The site on this target, a DUF4890 domain-containing protein from an unclassified Sphingobacterium, is a helical surface where a few hydrophobic side chains sit among many charged and polar ones. A binder has to cover the greasy parts without stranding the polar groups away from water. All structures and binding outcomes here are computed; nothing has been measured.

The target sequence, possibly one domain of the protein, is: MKKLLSIAFAAALTVGVASAQETKPAERDYFIAKNVTESIVKSLTEKLALTKPQQDSIAKHVLISAKQETDILEAQGVAIKTKREQQEANLKARTAKVKTFLTKEQLDKWAKISKEEEEEEN

The starting binder is a nanobody (VHH): QVQLQESGGGLVQPGGSLRLSCAASGSTSSIFFMGWYRQVPGKERELVATISTSGNTFFADSARGRFTISRGNAKNTVYLQMNNLKPEDTAVYYCWSLLSKGYLTETWGQGTQVTVSS

The two are predicted to dock like this:
Amino acid sequence: MKKLLSIAFAAALTVGVASAQETKPAERDYFIAKNVTESIVKSLTEKLALTKPQQDSIAKHVLISAKQETDILEAQGVAIKTKREQQEANLKARTAKVKTFLTKEQLDKWAKISKEEEEEEN
Amino acid sequence: QVQLQESGGGLVQPGGSLRLSCAASGSTSSIFFMGWYRQVPGKERELVATISTSGNTFFADSARGRFTISRGNAKNTVYLQMNNLKPEDTAVYYCWSLLSKGYLTETWGQGTQVTVSS
Repeated sequence: MKKLLSIAFAAALTVGVASAQETKPAERDYFIAKNVTESIVKSLTEKLALTKPQQDSIAKHVLISAKQETDILEAQGVAIKTKREQQEANLKARTAKVKTFLTKEQLDKWAKISKEEEEEEN
Repeated sequence: QVQLQESGGGLVQPGGSLRLSCAASGSTSSIFFMGWYRQVPGKERELVATISTSGNTFFADSARGRFTISRGNAKNTVYLQMNNLKPEDTAVYYCWSLLSKGYLTETWGQGTQVTVSS
């Protein structure tokens, strides 16, 4: 997976129209990131009753985070511990940014839902 | 803690068809994607097809038009229908899933052999 992505990315760059002729790994990564973003925004909307402006703002930042996650997952030559640290930092930053778009009531509701979900998993 | 179990591999003549199945068990609510990769000995695994929990699909160019991917009614099983098989489709096919519990992780099946030969 990682070598295929690296090779395809390099080949796309040598063509000089990388944005218009994304490699198969880049297309896959965007497909993943877009679908992850849609799922997260849908879940938050159902849980917190997000308004459309909130959904749009959150989606932009979640998409950036999801693309970074695919990069982290596929990075070559990076220790598993380091990848986990990068993933945790990405999640923390995404969560913090999402919270800036929420009302106090939505924040309180999210904290309660998150605690309940954590307890059920334990 | 998701486990993937493949089935349906085997020997088939060129032009033939096979249907691969993959059943997920364990903490399946965290699955965002399921799909199939394949590997020829000495080569890297390569994507064949993937499907999201919402039913959105993505195919490698080598599979587009010949293969289809679908989910079962319970959404914990994925199927790869492979038609018009060619000798170059010979590989070990691995079920793959992408899970999220805050961040993304991969889980792989043990693989099933597909051999396309006269």

Numbering runs sequentially along each chain and follows no antibody scheme. Initially, the binder's CDR1, CDR2 and framework meet the target helix running from K24 to V36, while CDR3 touches I32 on that helix and reaches across to E69, L73 and Q87. Each step is compared with the template, meaning the best design so far.

## Step 1: F33W and L98Q

F33W with L98Q is predicted to bind far more weakly. In the template, CDR1's F33 rests against target F31, I32 and N35, and CDR3's L98 also covers I32. The variant has no reliable binding pose. Tryptophan may crowd the helix, or glutamine may be too polar beside isoleucine, but the pair cannot be separated.

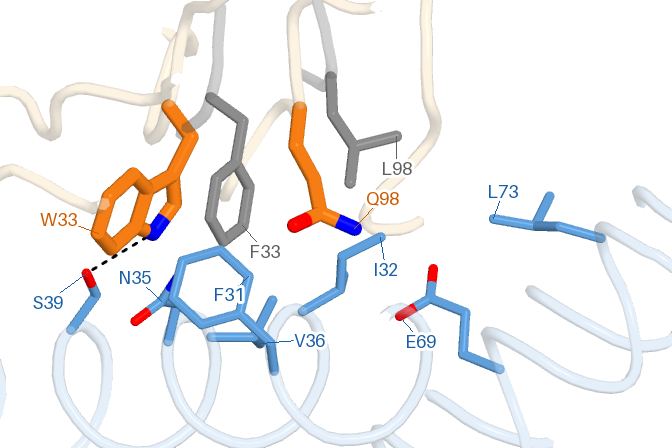
F33W and L98Q near target F31, I32 and N35, with old side chains gray, new ones orange and target residues blue. Each close-up shows one of several predicted models, with close polar atoms joined by dashes; the text follows the consensus of the predictions, so the two can differ.

## Step 2: E106M

The calculation strongly disfavors E106M. This CDR3 glutamate lies against target L73, so methionine looks like a natural match, yet the model can no longer place the binder with confidence. That contact does not explain the loss.

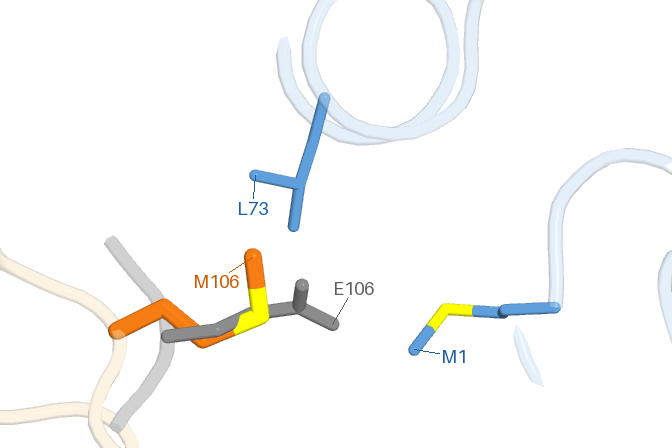
E106M beside target L73, with the variant laid onto the template's pose.

## Step 3: T50Y

T50Y leaves predicted binding about unchanged, so it is not kept. The CDR2 threonine touches target F31, while tyrosine also reaches R28 and I32. However, the pose shifts and binder L98 comes off I32, so the ring may simply trade one contact for another.

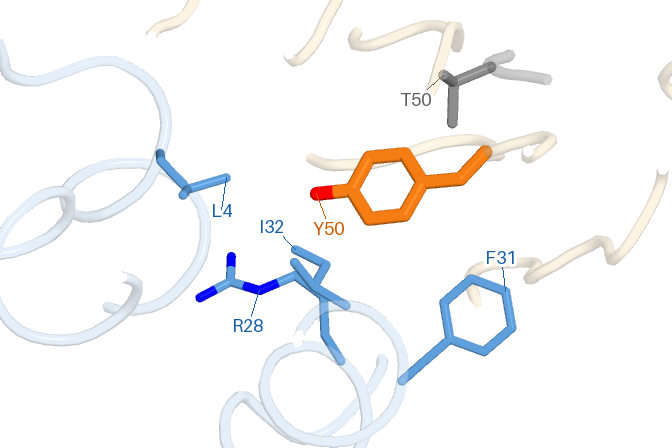
T50Y with target R28, F31 and I32.

## Step 4: L98F

L98F is a poorer predicted binder. Phenylalanine keeps leucine's contact with target I32 and adds L73, and in the shifted pose binder Y103 meets target E88. The extra contacts do not pay off, perhaps because the ring fits only by moving the binder.

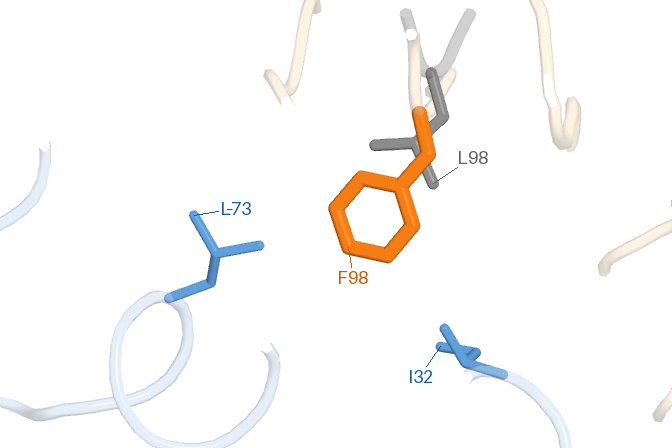
L98F with target I32 and L73.

## Step 5: N56V

N56V is predicted to bind more weakly. In CDR2, N56 leans on target F31 and hydrogen bonds to N35. Valine's side chain cannot make that bond, and no dependable pose emerges.

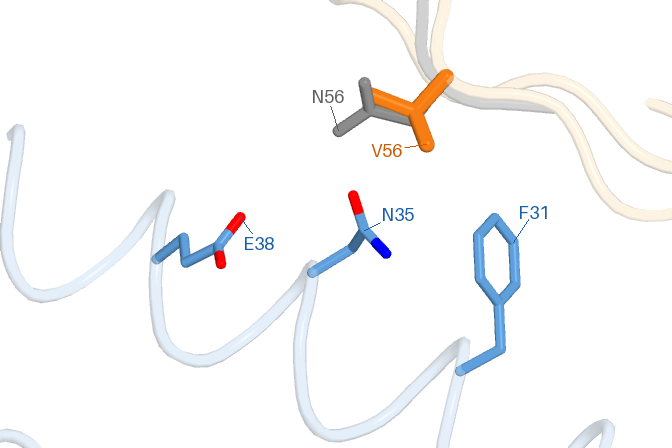
N56V near target F31, N35 and E38.

## Step 6: N56F

The calculation also disfavors N56F. The ring still touches target F31, but the bond to N35 is gone, the pose moves and binder T50 leaves F31. Both hydrophobic replacements remove the amide, which suggests that this position needs its polar link to N35.

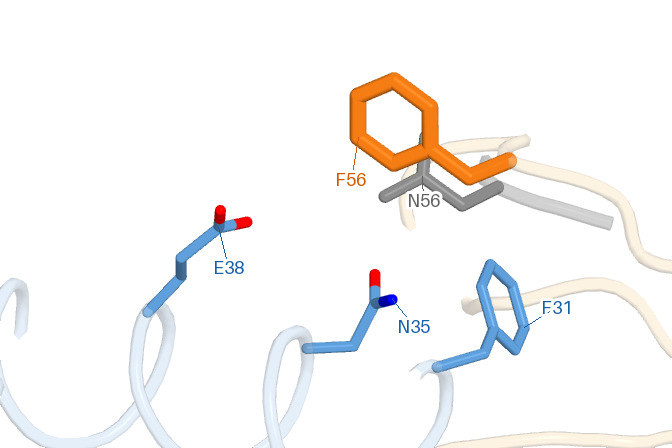
N56F near target F31, N35 and E38.

## Step 7: G102A and L104R

Together, G102A and L104R in CDR3 give a poorer predicted binder. Position 102 only grazes the target with either residue. L104 sits against target E69, and its backbone hydrogen bonds to E69 and Q87.

Arginine keeps the E69 contacts and adds a salt bridge there, packing on L73, and hydrogen bonds to T70 and the A66 backbone. Binder K101 also pairs with target E121. But the pose shifts, the Q87 bond disappears and binder L98 leaves I32. The new polar contacts may not repay the cost of shedding water and repositioning the loop, though the alanine could also be responsible.

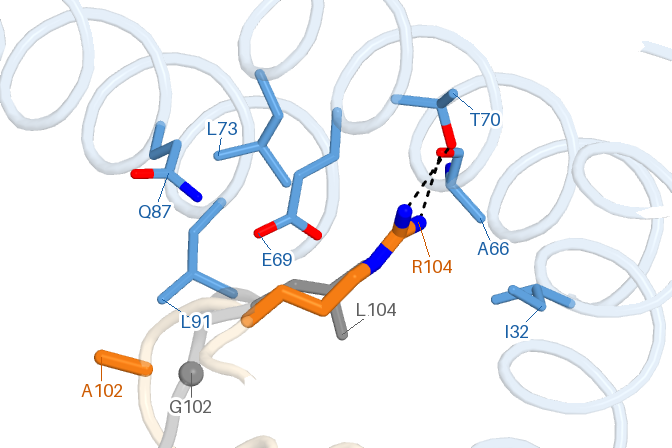
G102A and L104R with target A66, E69, T70, L73 and Q87.

## Step 8: F58L and L99R

F58L plus L99R is predicted to bind much more weakly. CDR2's F58 spans target E27, R28 and F31, whereas CDR3's L99 has no consistent target contact. The variant lacks a credible pose. Shrinking the ring is the more obvious suspect, but arginine could also disturb CDR3.

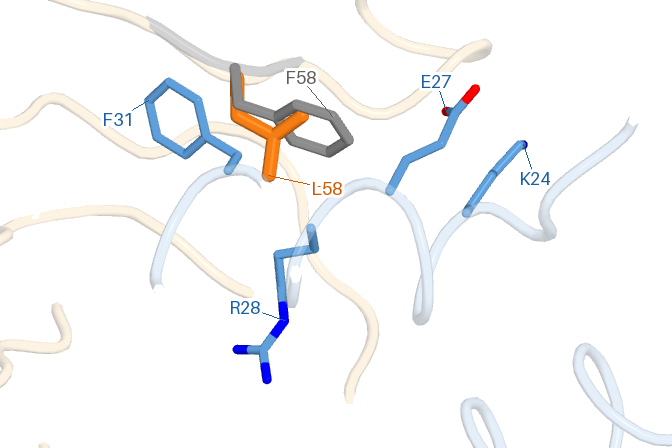
F58L near target E27, R28 and F31, with the variant laid onto the template's pose.

## Step 9: G102D

G102D is heavily disfavored by the calculation. The glycine only brushes target E69, L91 and R94, yet aspartate leaves the placement of the binder uncertain. The loop may need glycine's backbone freedom, or a carboxylate may be unwelcome near E69 and L91.

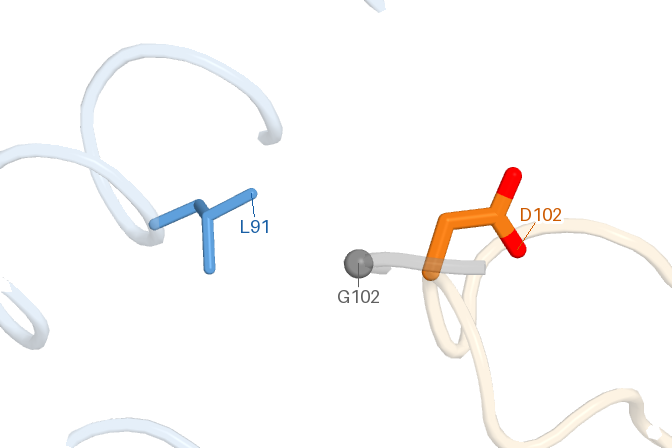
G102D near target L91, with the variant laid onto the template's pose.

## Step 10: F58N

F58N is a far poorer predicted binder, with no trustworthy pose. A small amide probably cannot replace the nonpolar surface that F58 offers to target F31 and the hydrocarbon stems of E27 and R28.

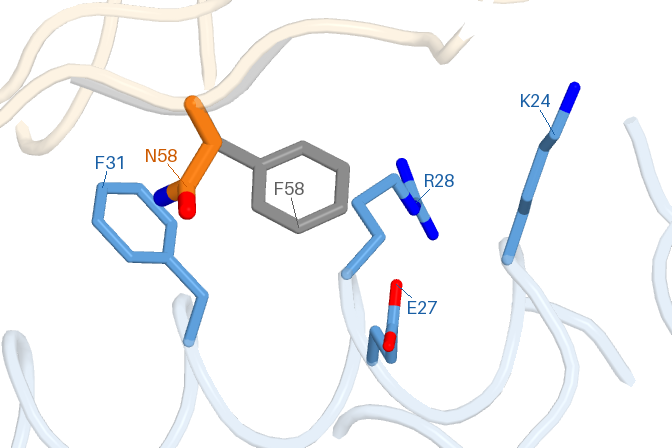
F58N near target E27, R28 and F31, with the variant laid onto the template's pose.

## Step 11: L104G

Predicted binding is much weaker with L104G, and the model finds no convincing arrangement. Glycine could in principle still make the backbone bonds to target E69 and Q87. Leucine's side chain therefore seems to matter, either by packing against E69 or by steadying the loop that makes those bonds.

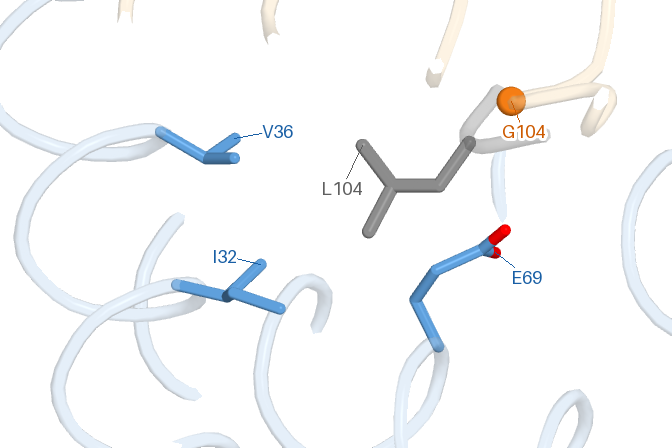
L104G near target I32, V36 and E69.

## Step 12: F58Y and L98K

The calculation strongly disfavors F58Y combined with L98K, and gives no reliable pose. Tyrosine adds a hydroxyl to the ring lying on target E27, R28 and F31, while lysine brings a charge to the position covering I32. The charge looks like the harsher change, but neither substitution is tested alone.

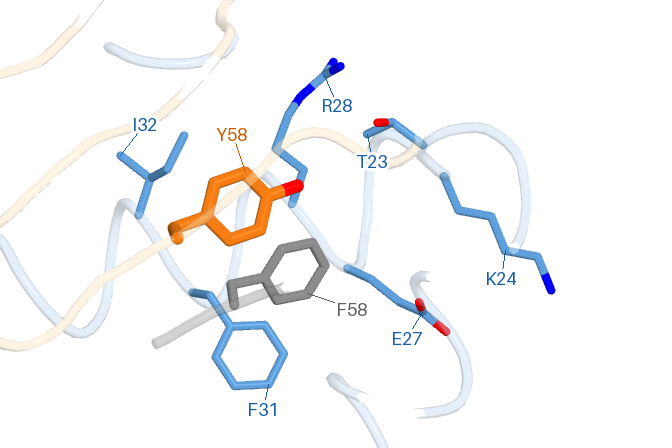
F58Y near target E27, R28 and F31.

## Step 13: S100L

S100L is predicted to bind far more tightly and becomes the template. The CDR3 serine has no lasting contact with the target, whereas leucine reaches V36, and binder Y103 picks up target E88. The likely benefit is added hydrophobic cover on V36, from a position that had no contact to give up.

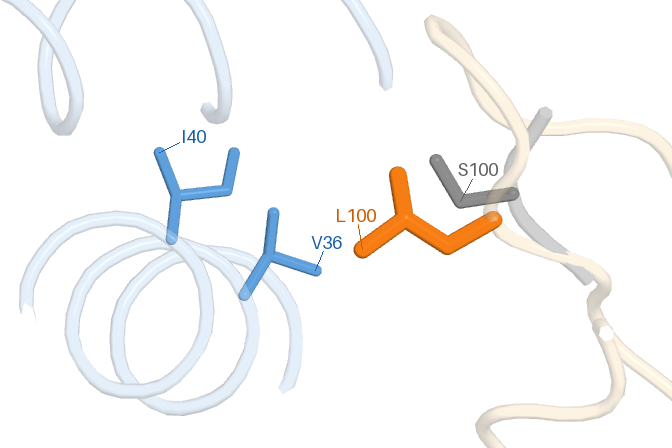
S100L with target V36 and I40.

## Step 14: F58L

On the new template, F58L alone is a much poorer predicted binder. With the ring removed from target E27, R28 and F31, the pose is again uncertain. In this background leucine cannot stand in for phenylalanine, even with L100 present.

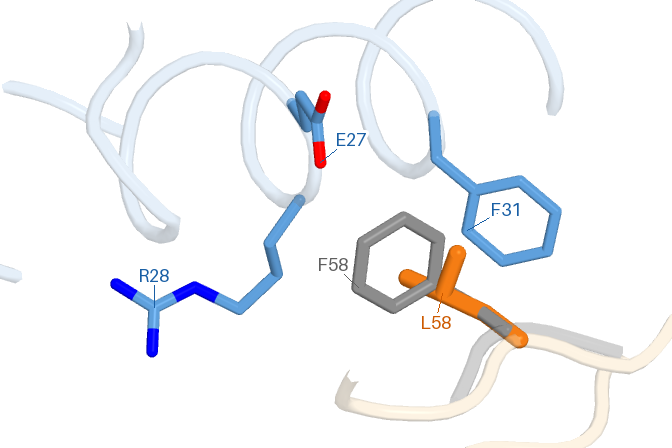
F58L near target E27, R28 and F31, with the variant laid onto the template's pose.

## Step 15: S52V and F58L

S52V together with F58L is favored by the calculation, and both enter the template. In CDR2, S52 hardly reaches target N35, while valine packs against it. L58 now covers the same E27, R28 and F31 as phenylalanine did, although framework Y37 loses its hydrogen bond to target R28.

This variant differs from step 14 only by S52V, so valine accounts for the recovery, perhaps by seating CDR2 firmly enough for the smaller leucine to suffice. Whether L58 is any improvement over F58 alongside V52 remains untested.

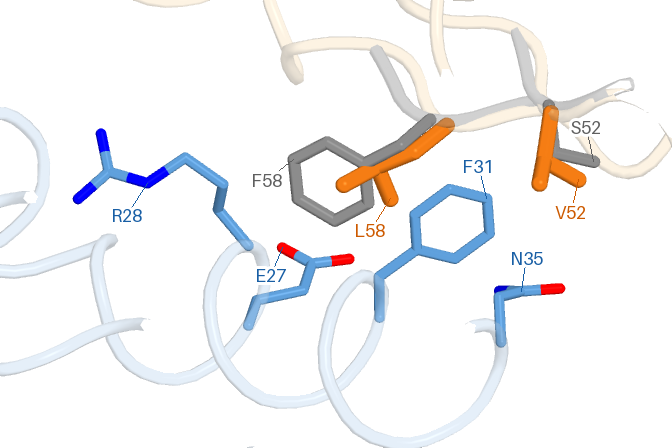
S52V and F58L with target E27, R28, F31 and N35.

## Step 16: Y103I

Y103I is predicted to bind more tightly and is carried forward. In the template, this CDR3 tyrosine hydrogen bonds to target R84 and lies against R84, Q87 and E88. Isoleucine gives up R84, keeps Q87 and E88, and gains L91. A compact hydrophobic contact with that leucine appears to be worth more than the bond to arginine.

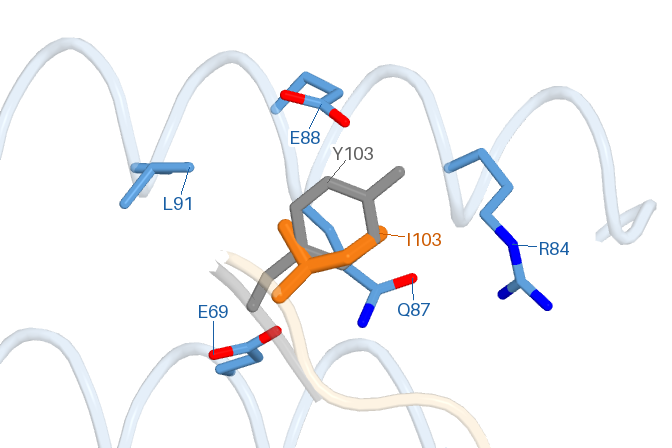
Y103I with target R84, Q87, E88 and L91.

## Step 17: I103N

I103N is a poorer predicted binder, so isoleucine stays. Asparagine still touches target Q87 and L91, but loses E88 and forms no hydrogen bond in return. Although most of its neighbors are polar, this position seems to reward nonpolar packing.

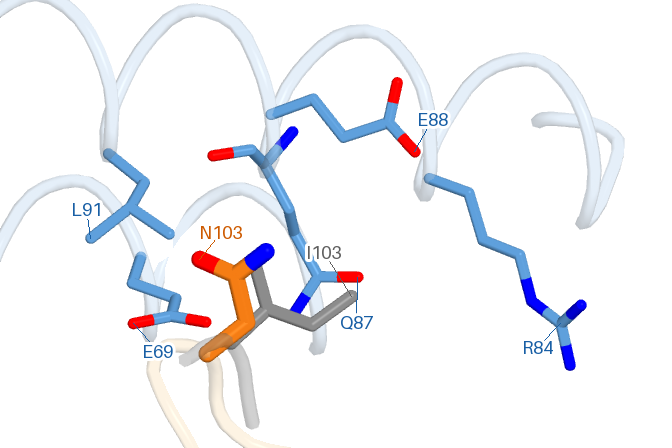
I103N with target Q87, E88 and L91.

## Step 18: T57W and T105Y

T57W with T105Y makes no clear difference to predicted binding, and the template stands. In CDR2, tryptophan only skims target F31, as threonine does. In CDR3, tyrosine turns a glancing contact with target R84 into packing. These positions appear peripheral enough to accept large rings without profiting from them.

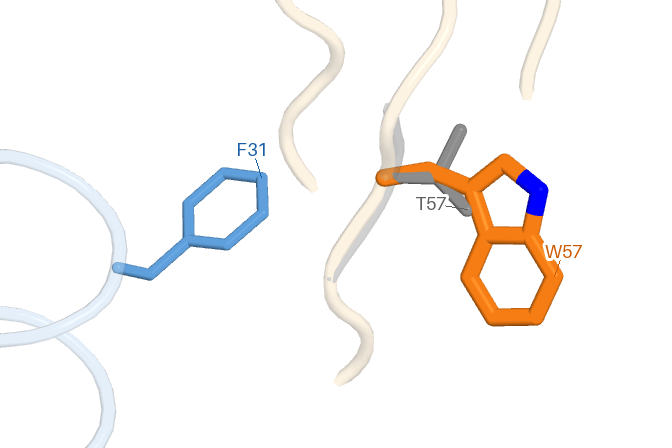
T57W near target F31.

## The resulting design

The best design overall comes from step 16 and carries S52V, F58L, S100L and Y103I. It has a confidently modelled interface and is predicted to bind far more tightly than the starting nanobody.

Its sequence is: QVQLQESGGGLVQPGGSLRLSCAASGSTSSIFFMGWYRQVPGKERELVATIVTSGNTLFADSARGRFTISRGNAKNTVYLQMNNLKPEDTAVYYCWSLLLKGILTETWGQGTQVTVSS

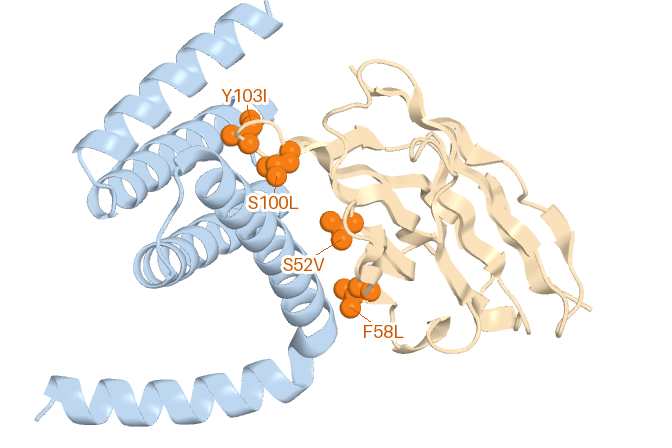
The final complex, with the target pale blue, the binder pale orange and side chains that differ from the start as orange spheres.

## What this target wants

The predictions favor close, mostly hydrophobic cover of the target's F31, I32, N35 and V36. Binder F32, F33, T50, W96 and L98 supply much of it, and the gains come from replacing serines with aliphatic residues: leucine at 100, which reaches V36 when introduced, and valine at 52, against N35. Position 56 is best left as an asparagine that can bond to N35. Position 58 needs a hydrophobic side chain across E27, R28 and F31, with leucine favored only in the company of V52.

Further along CDR3, the calculation favors glycine at 102, isoleucine at 103 against target Q87, E88 and L91, and leucine at 104. In the final model, L104 touches target V36, E69 and L73, and its backbone bonds to E69 and Q87. Salt bridges join binder R64 to target E27 and binder K101 to E121, though neither is tested by substitution.

The predictions argue against polar replacements such as asparagine at 58 or 103, hydrophobic ones at 56, a ring at 98, aspartate at 102, glycine at 104 and methionine at 106. Extra contacts are not enough, since none of the variants that gain them while shifting the pose is a better predicted binder. And as F58L shows, a substitution that is disfavored alone can still be part of a favored combination.